# Fitting a nanobody to a mycobacterial aldoketomutase

How does a binder grip a surface where acidic and basic side chains lie among glycines, prolines and small hydrophobic groups? Water already solvates the charges and exposed backbone well, so a partner must compensate for the water it displaces. That is the problem posed by this site on aldoketomutase from Mycobacteriales, which spans helices, strands and loops.

Target sequence: MTVQESGAPTLLSLTALRVADLERSAEFYTRGCGFAHDKDLDTPTFRASIVRAGAAGLELVVPTGIEGETPHEHGNMFVKIVLNTDDVRERMADACRHGGVEEAPATELEAYGMVIGTVRDPDGYLVEFVQRG

Starting nanobody: QVQLQESGGGLVQPGGSLRLSCAASGYTSGTSNMNWVRQAPGEGREWVSGIAGSSGYTYYADSVKGRFTIARDNVKNTLYLLMDSLKSDDTAVYYCARWDYDYSTRRVNTYWGQGTQVTVSS

Backbone model:
């Protein structure tokens, strides 16, 4: 008989982002960033699309009703989303094709064996692409 | 607001060449991507090419790679599309489009021109 150990690992599932246009953002993250569409939600108070990169993902949310009338405010506290990819240049090209705006070009950091570049998504969220090796 | 005006379209024979221009007026604050998008009769819009304002890196759809060249003139604030080896299925209205990230609002705004017709026929 093995001694039972308590505690299951906590896993990051979804980060929810308020977006202005659900289809535009979903296209950016799926066709642009390589996420897979999981499901859509349509409720009395919001519409959402869930897109995943592996088990973790994003919930892209358009609030409706009174909440939807509140202006979008990004603030300065949410810095960026970081994505690992096998090819930063190719992924950034796809992201830019599908509504992204390059902020920093793909740059090789040879001392660390990495390539890093950044793109703003259609709502201005910063997305950083990282390639190791 | 940014305003975009395309020019340089016209009728050309297969194998011919054209140069499209897109003059921009208004502010270009922040970071932008500048693009050419085309729409053939009865079809949806098809992204053709883009250039990143931050780096000048250029991107092309597979259907035009090797035949089309995107370029910009930062002094004249003008975007170009040099089209060589034109084919009949390049016939479309070509739009200049910009996706501008505004640092003050932290939003991406999209701007479109009116379009210029390119017709490739024998």
């Amino acid at each position: 008989m093995t001694v039972q150990e308590s505690g299951a690992p906590t896993l990051l599932s979804l980060t929810a982002l308020r977006v202005a246009d659900l289809e535009r953002s979903a296209e950016f993250y799926t066709r642009g960033c390589g996420f897979a569409h999981d499901k859509d939600l349509d409720t009395p108070t919001f519409r959402a699309s869930i897109v995943r990169a592996g088990a973790a993902g994003l919930e892209l949310v358009v609030p409706t009703g009174i909440e939807g009338e509140t202006p979008h405010e990004h603030g300065n506290m949410f810095v960026k989303i970081v994505l690992n990819t096998d090819d930063v240049r190719e992924r950034m090209a796809d992201a830019c094709r599908h509504g992204g705006v390059e902020e920093a070009p793909a740059t090789e950091l040879e001392a660390y064996g990495m390539v890093i570049g950044t793109v703003r998504d259609p709502d201005g969220y910063l997305v950083e692409f990282v390639q190791r090796g | 607001q940014v305003q975009l005006q395309e020019s340089g379209g016209g009728l050309v024979q297969p194998g011919g060449s054209l140069r499209l221009s897109c003059a921009a007026s208004g502010y270009t604050s922040g970071t932008s991507n500048m693009n050419w998008v085309r729409q053939a009769p009865g079809e949806g819009r098809e992204w053709v090419s883009g250039i990143a304002g931050s780096s000048g890196y250029t991107y092309y759809a597979d259907s035009v790679k090797g035949r089309f060249t995107i370029a910009r003139d930062n002094v004249k604030n003008t975007l170009y599309l040099l089209m060589d080896s034109l084919k009949s299925d390049d016939t479309a209205v070509y739009y200049c489009a910009r996706w501008d990230y505004d640092y003050s609002t932290r939003r991406v705004n999209t701007y479109w021109g009116q379009g210029t017709q390119v017709t490739v026929s024998s």

All structures and outcomes here come from prediction, and none from laboratory measurement. Each round mutates the template, meaning the best design so far. Residues are numbered sequentially along each chain, without an antibody numbering scheme.

## 1. What does p.Val108Leu do in CDR3?

The variant underperforms the template in silico. The binder's Val108 rests against target Val101 and Pro122, whereas leucine leaves the complex without a reliably predicted arrangement. Leucine branches farther from the backbone and may fit this patch awkwardly. Valine stays.

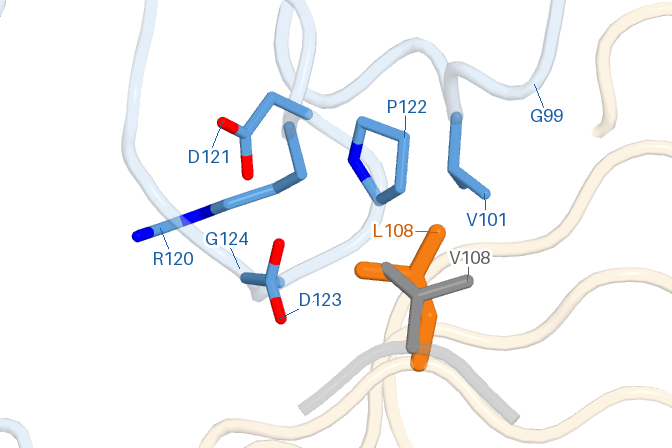
The p.Val108Leu site, with the old side chain gray, the new one orange and target residues, including Val101 and Pro122, blue. Throughout, dashed lines are the polar contacts of just the one model drawn; some don't hold up in repeat predictions, and the text doesn't count them.

## 2. How does p.Tyr57Gly fare in CDR2?

The calculation rates it about level with the template, which is retained. The binder's Tyr57 has no consistent partner, so removing its ring may cost little. The variant's placement is uncertain, however, which limits that reading.

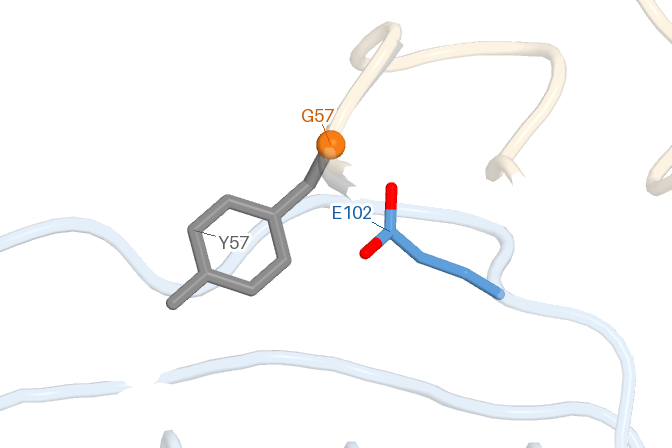
The p.Tyr57Gly variant laid onto the template's pose, near target Glu102.

## 3. What follows from p.Arg107Lys in CDR3?

Predicted affinity is higher, and Lys107 enters the template. Arginine hydrogen-bonds to the backbone of target His72, while lysine keeps the positive charge but only grazes His72 and Asp123. These contacts do not explain the gain.

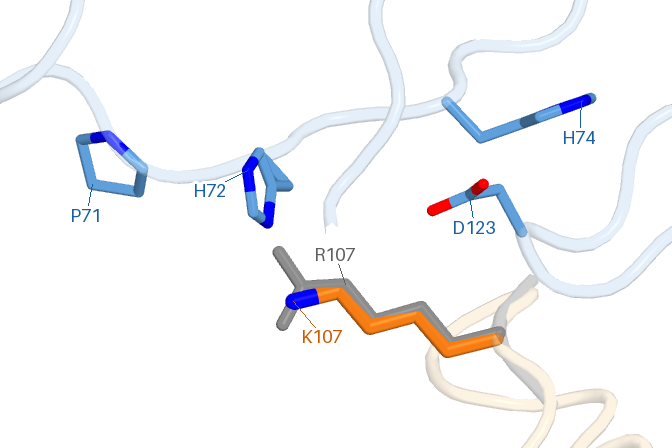
The p.Arg107Lys site beside target His72, His74 and Asp123.

## 4. How does CDR3 respond to p.Trp99Phe?

The calculation strongly disfavors it, so tryptophan remains. In the template, Trp99 lies against target Gly99 and hydrogen-bonds to the backbone of Cys96. With phenylalanine, no dependable binding mode emerges. Its smaller ring lacks the indole NH, so it probably sacrifices both surface coverage and a polar anchor.

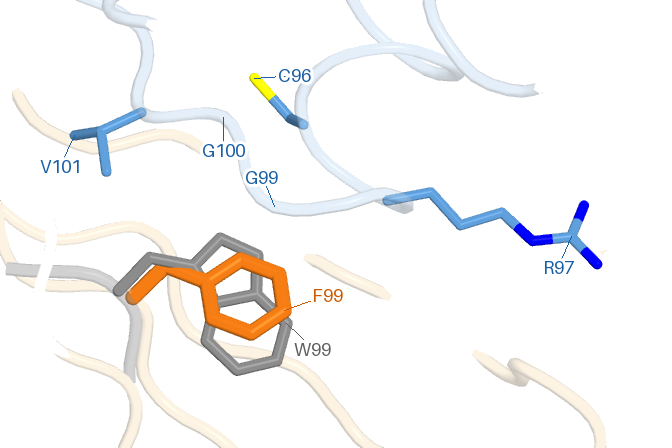
The p.Trp99Phe site with target Cys96, Arg97 and Gly99.

## 5. What comes of p.Ser32Asn/p.Ser54Gly in CDR1 and CDR2?

The pair underperforms by a wide margin in silico and is dropped. The binder's Ser32 only brushes target Val101, but Ser54 hydrogen-bonds to both the backbone and side chain of target Glu102. The variant cannot be placed with confidence. Loss of the Ser54 hydroxyl is a plausible cause, although neither mutation is tested alone.

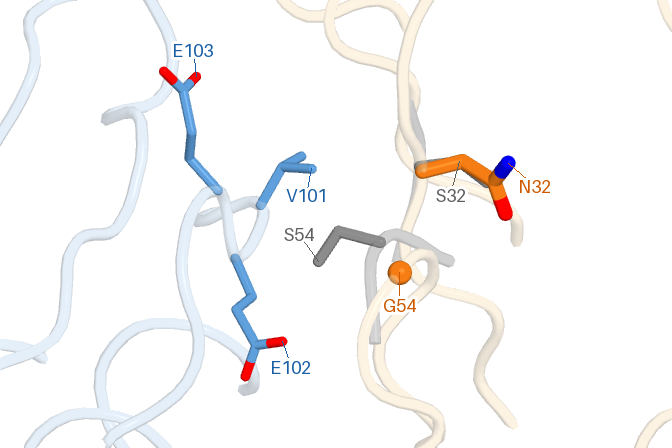
The p.Ser32Asn/p.Ser54Gly sites near target Val101, Glu102 and Glu103.

## 6. What is the effect of p.Thr31Lys in CDR1?

This variant outperforms the template in silico and replaces it. Threonine hardly reaches target Val101 and Glu102, whereas the longer lysine hydrogen-bonds to the backbone of Glu103. The binder's Tyr103 also gains packing and a hydrogen bond with that glutamate, suggesting that the two loops now secure this strand together.

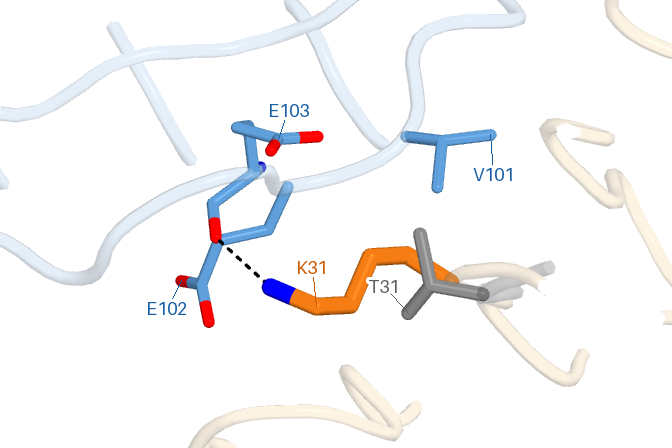
The p.Thr31Lys site alongside target Val101, Glu102 and Glu103.

## 7. Where does p.Thr110Tyr in CDR3 leave the design?

It is favored by the calculation, and Tyr110 is carried forward. Threonine makes no lasting contact. Tyrosine reaches target Arg24, Gly99 and Pro122 and hydrogen-bonds to the Gly99 backbone. Glycine leaves the main chain accessible, which likely suits a flat ring bearing a hydroxyl.

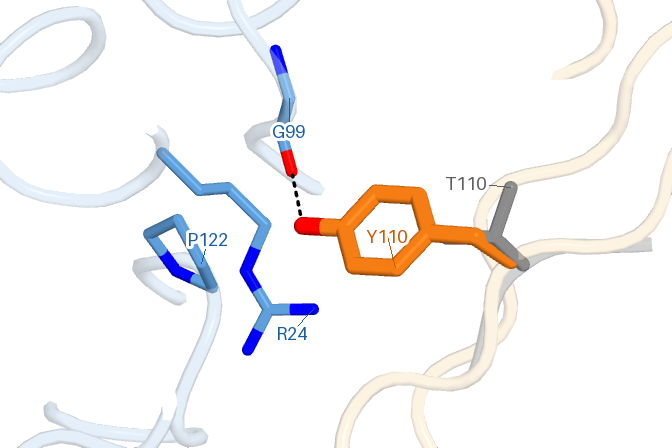
The p.Thr110Tyr site with target Arg24, Gly99 and Pro122.

## 8. What happens with p.Tyr57Asp in CDR2?

Predicted affinity is much lower, and the template stands. Here Tyr57 lightly touches target Glu102, Pro105 and Ala106. With aspartate, the nanobody docks differently and residue 57 has no stable partner. Repulsion from Glu102 might contribute in this template, but the altered pose obscures the cause.

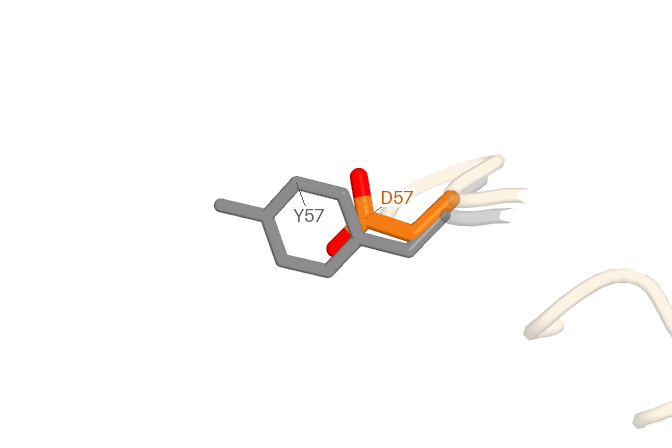
The p.Tyr57Asp site, with the old binder laid onto the new pose and no target residue close enough to draw.

## 9. How does p.Val108Met fare in CDR3?

The calculation favors methionine, which joins the template. It preserves valine's contacts with target Val101 and Pro122 and extends to Asp121 and Asp123. Elsewhere, binder Asn33 loses its packing against target Cys96, as does binder Tyr101 against target Val101. Given the leucine result, a flexible, unbranched chain seems to matter more than added bulk.

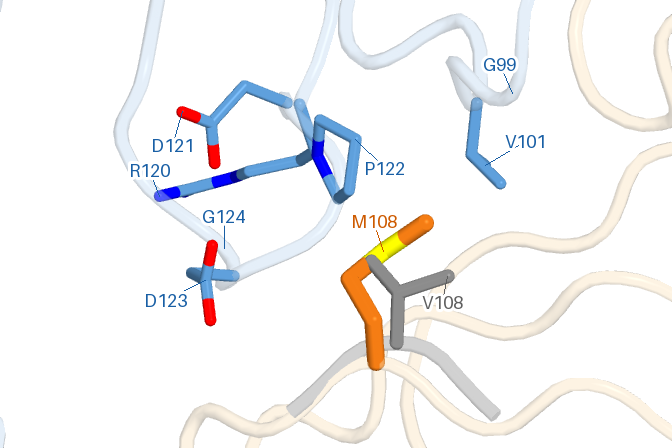
The p.Val108Met site among target Val101, Asp121, Pro122 and Asp123.

## 10. What does p.Tyr59Val do in CDR2?

Predicted affinity falls sharply, so tyrosine is kept. The binder's Tyr59 leans on a target helix at Ala93 and Cys96, and the valine variant yields no trustworthy pose. A short, branched side chain probably cannot span the gap that the ring fills.

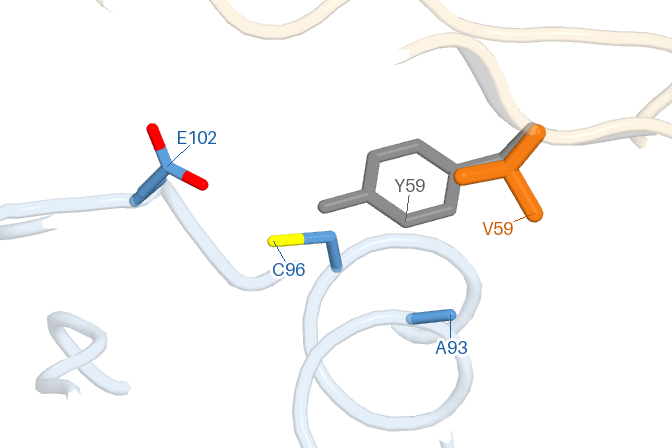
The p.Tyr59Val variant laid onto the template's pose, with target Ala93, Cys96 and Glu102.

## 11. How does CDR2 respond to p.Gly53Trp/p.Tyr57Asp?

Together they outperform the template in silico, and both are adopted. Neither glycine nor tryptophan at 53 holds a target contact, nor does Tyr57 in this template. Asp57 sits against target Glu102 despite their like charges, while binder Ser54 loses a hydrogen bond to Glu102 and Ser55 loses a backbone hydrogen bond with it.

The contacts leave the gain unexplained. Compared with round 8, Asp57 now has both Trp53 and Met108 for company, so no single residue can take the credit.

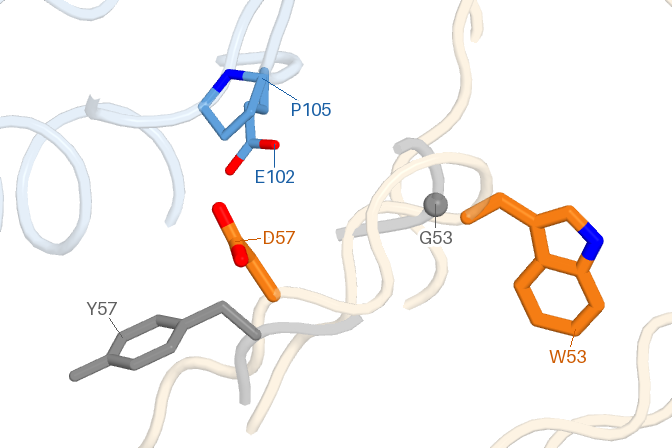
The p.Gly53Trp/p.Tyr57Asp sites with target Glu102 and Pro105.

## 12. What follows from p.Tyr101Glu/p.Tyr103Lys in CDR3?

The pair is disfavored by the calculation and set aside. Binder Tyr101 lies against target Arg120 and Gly124. Glutamate there forms a salt bridge with Arg120 but also approaches the negative Glu103. Lysine at binder position 103 gives up tyrosine's packing and hydrogen bond with target Glu103.

The binder's Met108 gains contact with target Arg120 and Gly124, but Lys31 and Arg106 lose their hydrogen bonds to the target backbone. Arg106 also leaves target Asn76 and nears the positive Arg120. The salt bridge apparently cannot repay these losses, though the two mutations' shares are unknown.

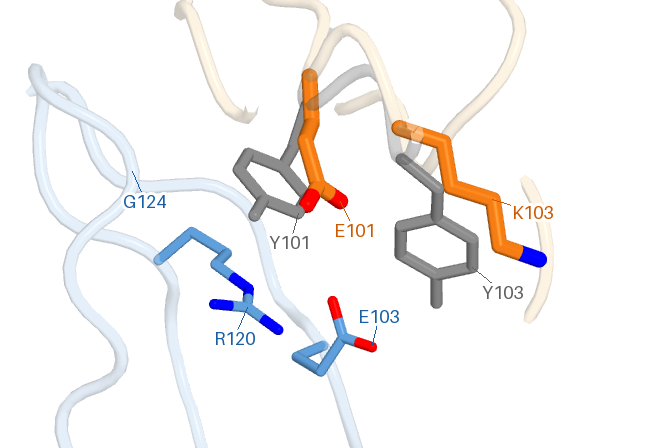
The p.Tyr101Glu/p.Tyr103Lys sites near target Glu103, Arg120 and Gly124.

## 13. What is the effect of p.Tyr110Glu in CDR3?

Predicted affinity is lower, and Tyr110 stays. Tyrosine covers target Gly99 and bonds to its backbone, whereas glutamate finds no regular partner, perhaps because its charge is better accommodated in water. Binder Met108 picks up target Gly124, but binder Arg106 loses its hydrogen bond to the Gly75 backbone.

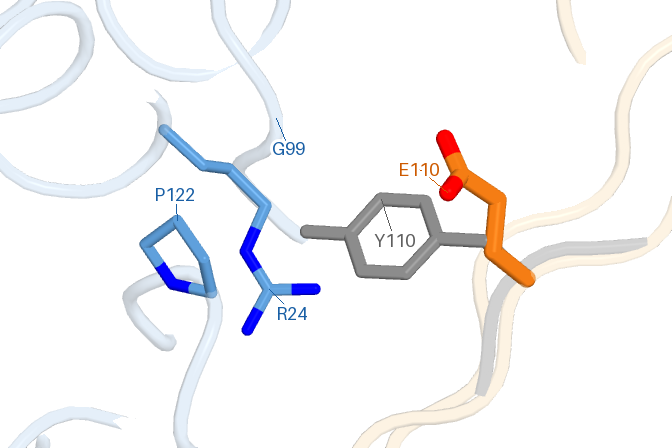
The p.Tyr110Glu site with target Arg24, Gly99 and Pro122.

## 14. What happens with p.Tyr101Val in CDR3?

In silico it underperforms, leaving the template unchanged. The new valine keeps tyrosine's contact with target Arg120 and touches the target's own Val101, but no longer reaches Gly124. A broad aromatic ring probably covers this area better than a compact aliphatic group.

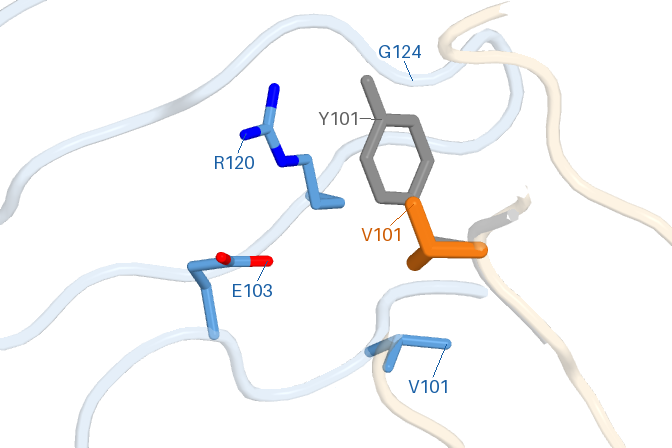
The binder's p.Tyr101Val site with target Val101, Arg120 and Gly124.

## 15. What comes of p.Arg106Gln in CDR3?

Predicted affinity is essentially unchanged, and the template keeps arginine. Both residues hydrogen-bond to the backbone of target Gly75, while packing shifts from target Asn76 to His74. The positive charge appears dispensable when that bond survives.

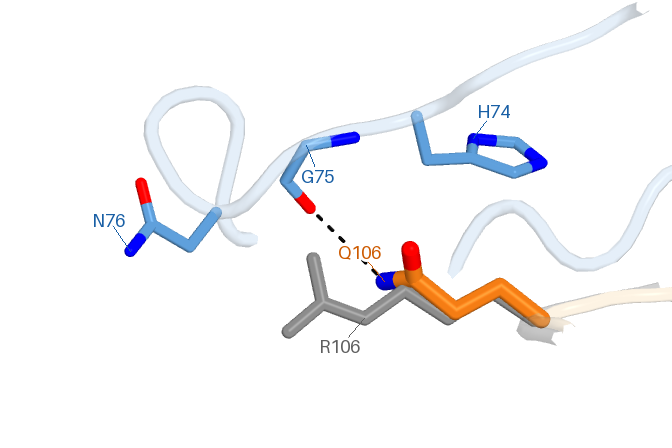
The p.Arg106Gln site beside target His74, Gly75 and Asn76.

## 16. How does p.Ser29Phe fare in CDR1?

The calculation shows no clear preference, so serine remains. Neither side chain engages the target consistently, suggesting that this position lies outside the interface.

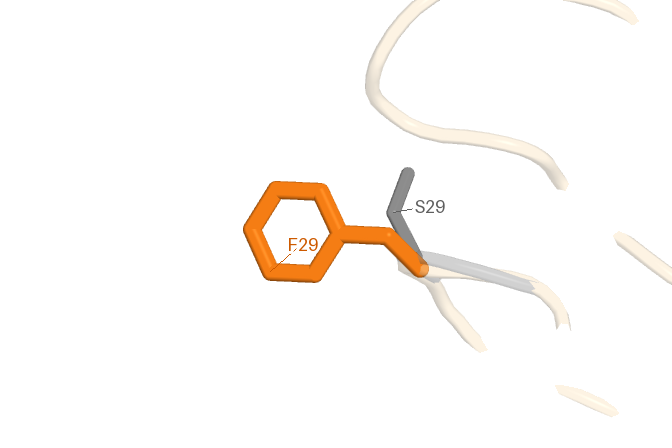
The p.Ser29Phe site, with no target residue near enough to draw.

## What does this target want from a binder?

The best design of the series carries p.Thr31Lys/p.Gly53Trp/p.Tyr57Asp/p.Arg107Lys/p.Val108Met/p.Thr110Tyr. It far outperforms the starting nanobody in silico, and its interface is confidently predicted.

Final sequence: QVQLQESGGGLVQPGGSLRLSCAASGYTSGKSNMNWVRQAPGEGREWVSGIAWSSGDTYYADSVKGRFTIARDNVKNTLYLLMDSLKSDDTAVYYCARWDYDYSTRKMNYYWGQGTQVTVSS

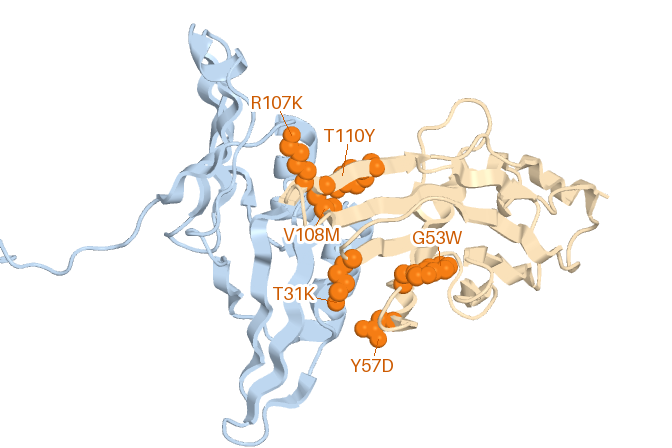
The whole final complex, with the target pale blue, the binder pale orange and side chains that differ from the start as orange spheres.

The predictions favor aromatic side chains spread across the site: binder Tyr59 on target Ala93 and Cys96, Trp99 on target Arg97 and Gly99, Tyr101 on target Arg120 and Gly124, and Tyr110 on target Gly99. At binder position 108, beside target Val101 and Pro122, they prefer flexible methionine to valine, and valine to leucine.

The favored design also hydrogen-bonds to exposed target backbone, through Lys31 to Glu103, Asn33 to Gly100 and Glu102, and Arg106 to Gly75, where glutamine serves about equally well. Its Tyr103 adds a further hold on target Glu103. The preferences for Lys107 and for Trp53 with Asp57 lack a clear contact explanation and may not transfer to other designs.

The calculations argue against shrinking the interface aromatics, trading them for charges, or combining Asn32 with Gly54, and they make Asp57 a risk outside its final context. Overall, they favor a binder that covers this surface broadly and satisfies its backbone over one that simply matches its charges.